# Minibinder variants against a DUF86 domain-containing protein

Target, a DUF86 domain-containing protein: MKHNSIYLKHILDEIDFIISQTGNLTYDSLGENELYTRAFSRSMEIIGEAVKNLSQDFKDKHNNIEWKKISGMRDKIIHHYFNVDYDLIWDVIKNKLPGIKKKIQKVLETENT

Starting binder: MKHPKPTDDEAVDFFEKLYELTKEGRKELAAAGKSQDAHLLFIIASADAADYVMTGRREMSLDEVMKTFQDDFKKILAS

Nothing here is measured in a lab: all structures and outcomes come from a model's predictions of the complex.

## Design 1: p.Phe15Leu

With p.Phe15Leu in binder helix 1, predicted affinity is much higher than for the starting binder. Leu15 keeps the packing against target Tyr7 and His10 and the backbone hydrogen bond to His10. It gives up target Ile6, which binder Val12 now reaches, while binder Arg26 loses a hydrogen bond to the backbone of target Asp13. The smaller side chain may let the helix settle more comfortably. This design becomes the parent.

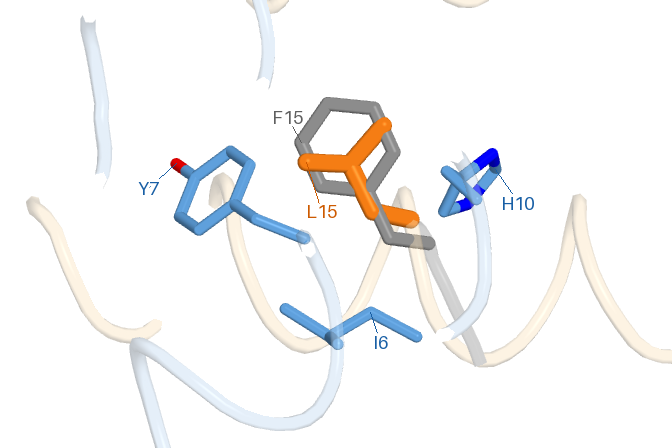
Close-up of p.Phe15Leu, with the old side chain gray, the new one orange, and target Ile6, Tyr7 and His10 blue. Dashes in these pictures mark polar contacts in a single prediction; only those that persist from model to model count as bonds in the text.

## Design 2: p.Thr55Lys

The helix 2 mutation p.Thr55Lys leaves the ranking essentially unchanged. Lys55 still touches target Glu49 and adds a salt bridge to target Glu45, but it also approaches the positively charged target Arg74. Attraction and repulsion may cancel. The parent stays.

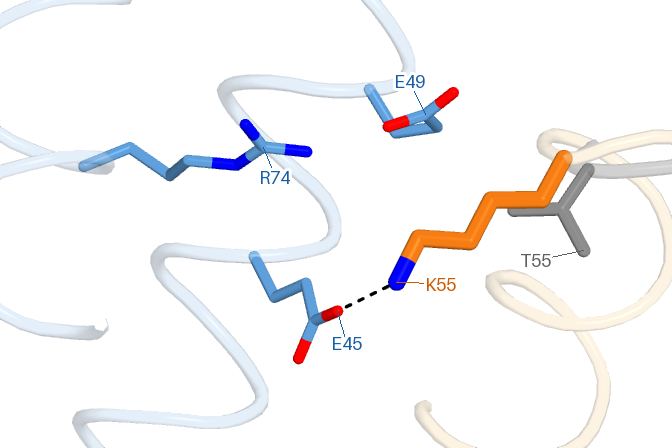
The p.Thr55Lys site with target Glu45, Glu49 and Arg74.

## Design 3: p.Glu16Ile/p.Leu18Ser

The helix 1 pair p.Glu16Ile/p.Leu18Ser underperforms the parent in silico and is dropped. Ile16 meets target Ile6 as glutamate does, whereas Ser18 only grazes target His10, against which leucine rests. Losing that nonpolar cover is a plausible cause, though neither mutation is tested alone.

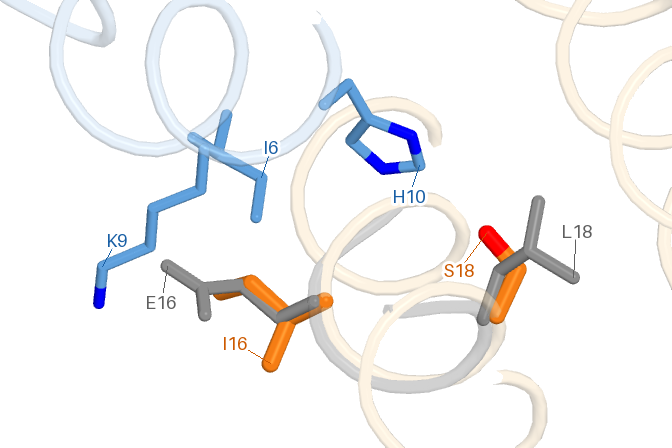
The p.Glu16Ile/p.Leu18Ser pair beside target Ile6, Lys9 and His10.

## Design 4: p.Asp8Thr/p.Phe42Leu

Combining p.Asp8Thr/p.Phe42Leu gives much lower predicted affinity. In helix 1, Thr8 makes fuller contact with target His3 than aspartate does. In helix 2, Leu42 still meets target Phe17, although without an aromatic ring. These contacts do not explain so large a drop. The parent is retained.

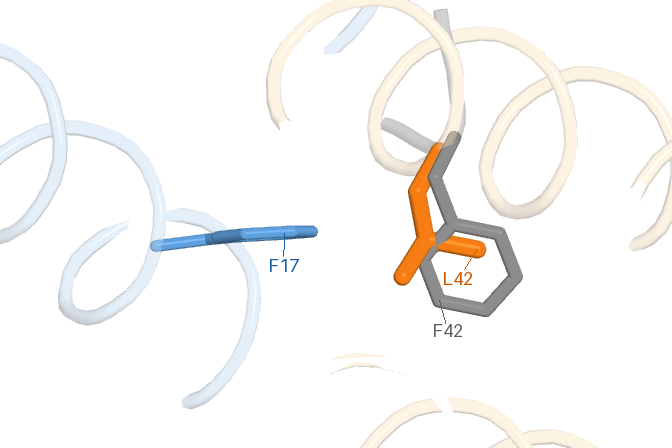
The p.Phe42Leu site next to target Phe17.

## Design 5: p.Leu15Tyr/p.Asp51Trp

The p.Leu15Tyr/p.Asp51Trp design ranks far worse and is set aside. Tyr15 reaches target Ile6 and binder Val12 loses it, recalling the arrangement with Phe15. In helix 2, Trp51 lies against target Glu45 and Ile46 but forfeits the salt bridge to target Arg42. Binder Phe42 and Ala50 also lose their contacts, suggesting that added bulk at one or both sites disturbs the fit.

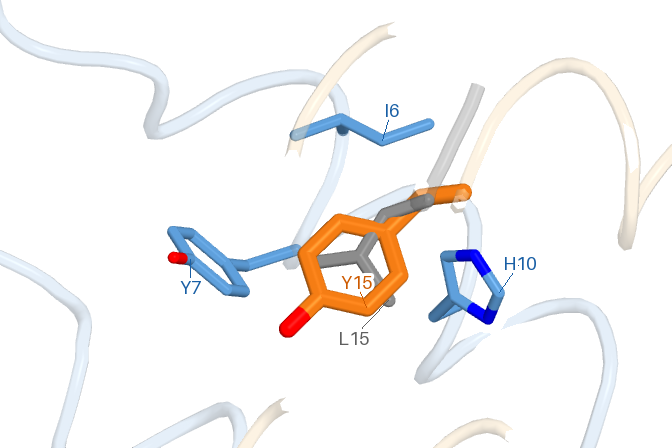
A view of p.Leu15Tyr with target Ile6, Tyr7 and His10.

## Design 6: p.Tyr19Trp/p.Asp48Tyr

The p.Tyr19Trp/p.Asp48Tyr pair is predicted to destabilize the complex severely. In the parent, Tyr19 of helix 1 lies along target Lys9, His10 and Asp13, while Asp48 of helix 2 forms a salt bridge with target Arg42. The variant cannot be placed reliably, so crowding and the lost charge pair are only possible explanations. Neither mutation is kept.

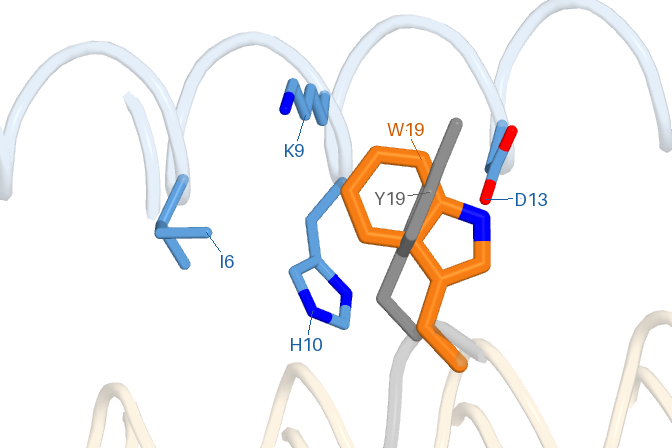
The p.Tyr19Trp site among target Ile6, Lys9, His10 and Asp13.

## Design 7: p.Ile43Leu/p.Asp48Leu

Predicted affinity is far lower with p.Ile43Leu/p.Asp48Leu, both in helix 2, so the parent stands. Its Ile43 touches target Phe17 and Ala39, but the variant's contacts are uncertain. Leucine is a conservative change at 43, whereas at 48 it removes a charge partner of target Arg42. That makes position 48 the likelier suspect, without isolating it.

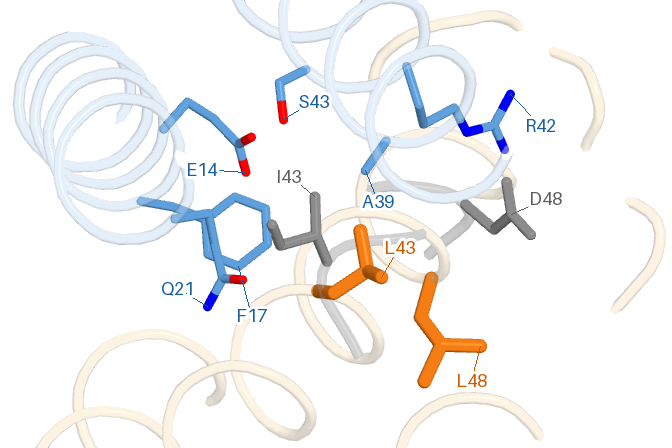
The p.Ile43Leu/p.Asp48Leu pair with target Glu14, Phe17, Gln21, Ala39, Arg42 and Ser43.

## Design 8: p.Arg26Phe

On its own, p.Arg26Phe in helix 1 is predicted to diminish binding sharply. The parent's Arg26 forms a salt bridge with target Asp13 and leans on target Phe17. No dependable binding geometry emerges for the variant, but phenylalanine would presumably leave that aspartate without a positive partner. Arg26 stays.

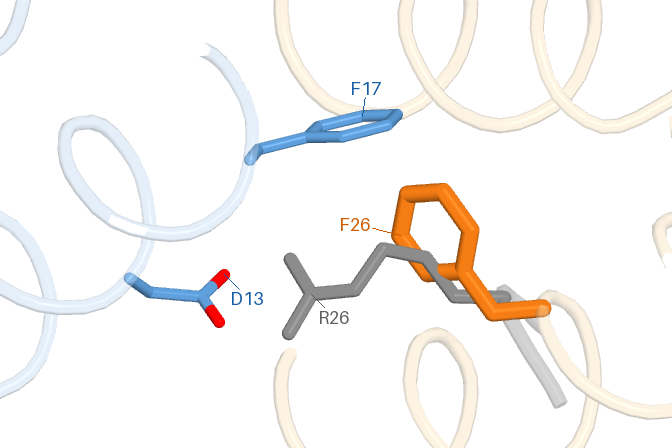
The p.Arg26Phe variant laid onto the parent's pose, with target Asp13 and Phe17.

## Design 9: p.Tyr19Glu/p.Asp48Tyr

In silico, p.Tyr19Glu/p.Asp48Tyr underperforms by a wide margin and is discarded. Its placement is too uncertain to read contacts from. Glu19 could repel target Asp13, and Tyr48 cannot keep the salt bridge to target Arg42. Removal of binder Asp48 is the common thread with designs 6 and 7.

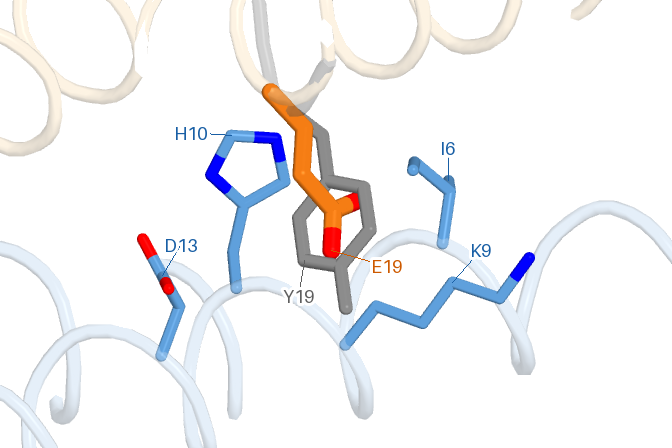
The p.Tyr19Glu site, with the variant superposed on the parent's pose, beside target Ile6, Lys9, His10 and Asp13.

## Design 10: p.Glu16Trp/p.Gln36Leu

With p.Glu16Trp/p.Gln36Leu, the binder ranks far worse. The parent's Glu16 touches target Ile6, and its Gln36, in helix 2, hydrogen-bonds to target Tyr36 and the backbone of target Gln21. Leucine cannot make those side-chain bonds, but without a trustworthy structure the loss cannot be assigned to either site. The parent is unchanged.

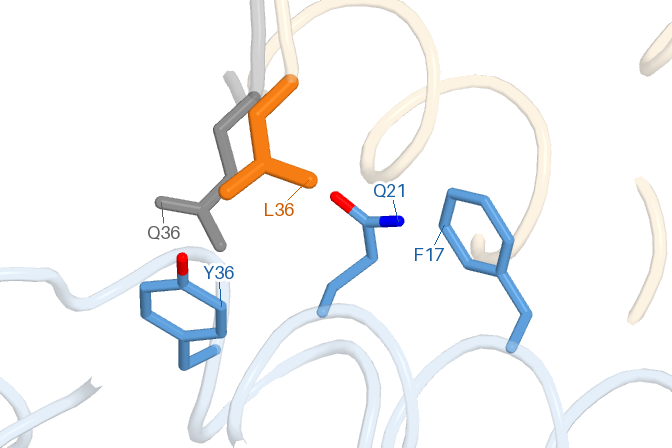
A view of p.Gln36Leu with target Phe17, Gln21 and Tyr36.

## Design 11: p.Gln36Pro

Predicted affinity holds about level with p.Gln36Pro. Pro36 loses glutamine's hydrogen bonds and only brushes target Gln21 and Tyr36. Those bonds therefore appear dispensable, and their loss alone is unlikely to explain design 10. The mutation is not carried forward.

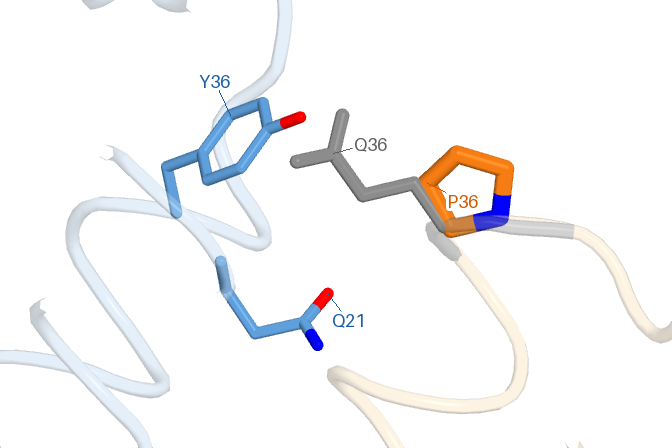
The p.Gln36Pro site beside target Gln21 and Tyr36.

## Design 12: p.Asp51Pro

The single mutation p.Asp51Pro is predicted to destabilize the complex greatly. The parent's Asp51 pairs with target Arg42 and touches target Ile46; the variant's position is unresolved. Beyond removing the charge, proline may distort helix 2, since it lacks a backbone amide hydrogen. Position 36, at the helix's opening end, would tolerate that more easily. The parent remains.

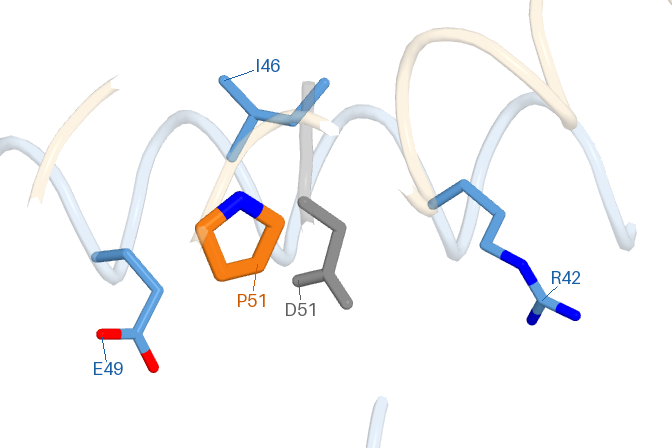
Close-up of p.Asp51Pro with target Arg42, Ile46 and Glu49.

## Design 13: p.Tyr19Arg/p.Asp51Asn

The p.Tyr19Arg/p.Asp51Asn design roughly ties with the parent and does not replace it. Arg19 takes over the salt bridge to target Asp13 from binder Arg26, though it sits near the like-charged target Lys9. Asn51 retains target Ile46, shedding both the salt bridge to target Arg42 and a likely repulsion from target Glu45. Gains and losses may balance, and a charge at 51 seems optional in this setting.

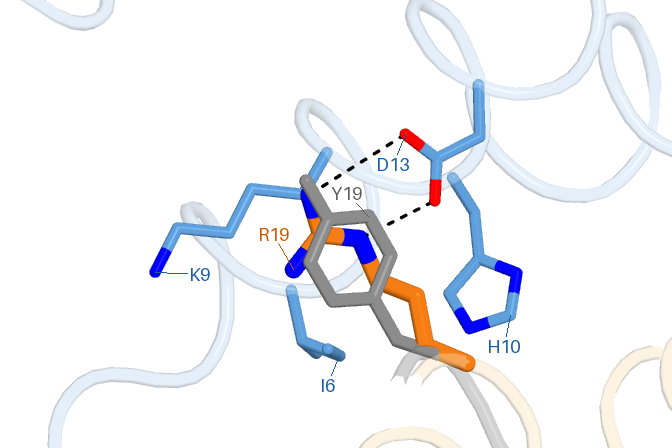
The p.Tyr19Arg site with target Ile6, Lys9, His10 and Asp13.

## Design 14: p.Leu18Asn/p.Gln36Trp

For p.Leu18Asn/p.Gln36Trp, predicted affinity is much lower, and the pair is dropped. The model yields no reliable arrangement. Polar Asn18 may cover target His10 less well than leucine, echoing design 3, or Trp36 may be too large for glutamine's place beside target Gln21 and Tyr36.

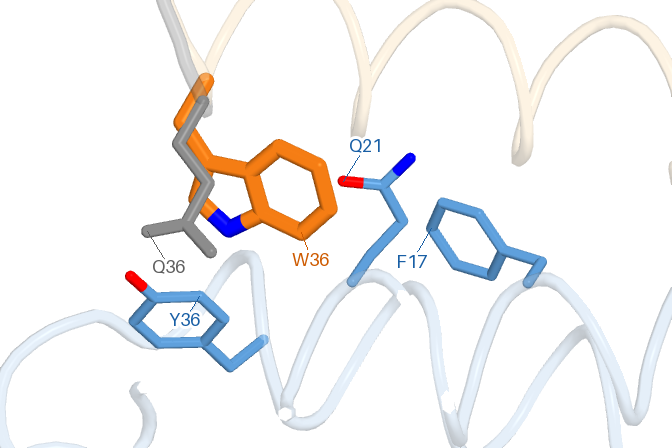
A view of p.Gln36Trp near target Phe17, Gln21 and Tyr36.

## Design 15: p.Tyr19Leu/p.Ile43Gly

The p.Tyr19Leu/p.Ile43Gly pair is predicted to boost binding and becomes the new parent. Leu19 preserves tyrosine's contacts with target Lys9, His10 and Asp13. Gly43 loses target Ala39 and scarcely reaches target Phe17. Binder His39 and Phe42 also lose contact, while binder Gln36 gains a hydrogen bond to target Gln21. Smaller side chains may let the helices reseat, but the contacts do not clearly explain the gain, and neither mutation can take sole credit.

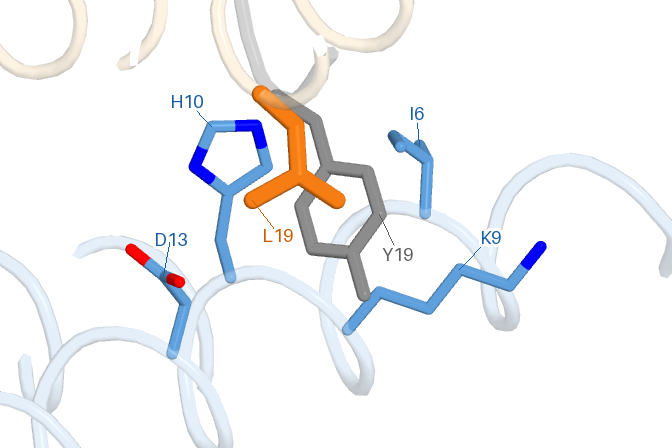
The p.Tyr19Leu site beside target Ile6, Lys9, His10 and Asp13.

## Design 16: p.Leu15Val/p.Leu40Phe

Against the new parent, p.Leu15Val/p.Leu40Phe ranks far worse and is not kept. Val15 picks up target Ile6 but loses the backbone hydrogen bond to target His10. In helix 2, Phe40 meets target Gln21, Leu35, Tyr36 and Ala39, just as leucine does. Binder Asp8 and Leu18 lose their packing, and binder Gln36 its added hydrogen bond. Valine's weaker helix preference or phenylalanine's bulk could be responsible.

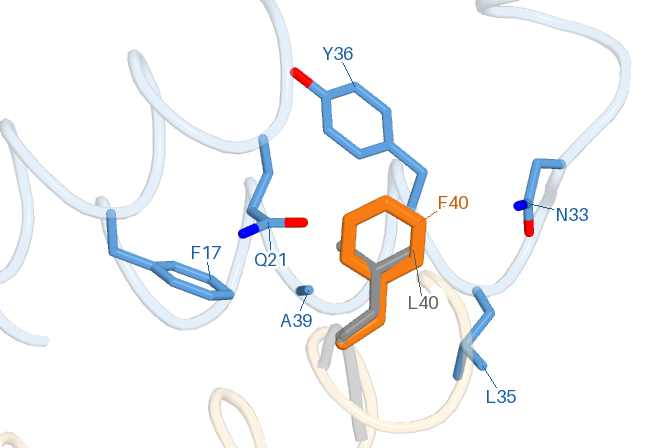
Close-up of p.Leu40Phe with target Phe17, Gln21, Asn33, Leu35, Tyr36 and Ala39.

## Final design: p.Phe15Leu/p.Tyr19Leu/p.Ile43Gly

Design 15 is the best overall, ranking far better than the starting binder, with a confidently predicted interface.

Final sequence: MKHPKPTDDEAVDFLEKLLELTKEGRKELAAAGKSQDAHLLFGIASADAADYVMTGRREMSLDEVMKTFQDDFKKILAS

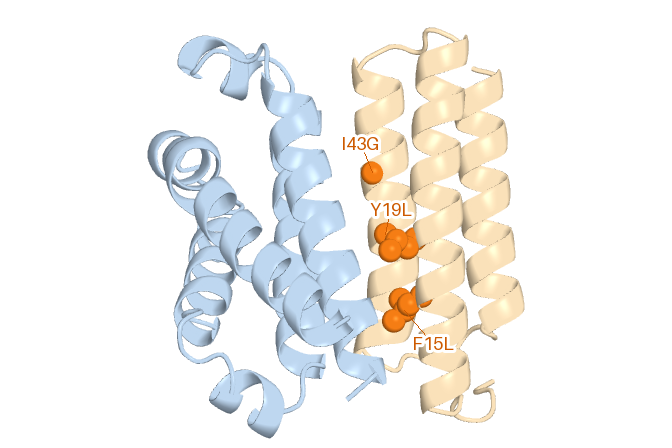
The whole final complex, with the target pale blue, the binder pale orange, and p.Phe15Leu/p.Tyr19Leu/p.Ile43Gly as orange spheres.

## What the predictions favor

On binder helix 1, the predictions favor medium-sized nonpolar side chains: Val12 against target His3 and Ile6, and leucines at 15, 18 and 19 around target His10. The evidence is clearest for Leu15, the only gain isolated by a single mutation. Target Asp13 appears to want a positive partner, supplied by binder Arg26.

On binder helix 2, Leu40, Leu41 and Ile44 cover the target patch around Leu35 and Ala39, while binder Ala47, Ala50 and Met54 surround target Ile46. Most of these roles rest on modelled contacts alone. Binder Asp48 and Asp51 pair with target Arg42, and glycine at 43 is favored together with Leu19. Binder positions 36 and 55 tolerate proline and lysine, respectively.

The predictions argue directly against phenylalanine at binder positions 15 and 26 and proline at 51. From paired mutations only, they also caution against replacing Asp48, making position 18 polar, or adding bulky aromatics at 36, 40 and 51.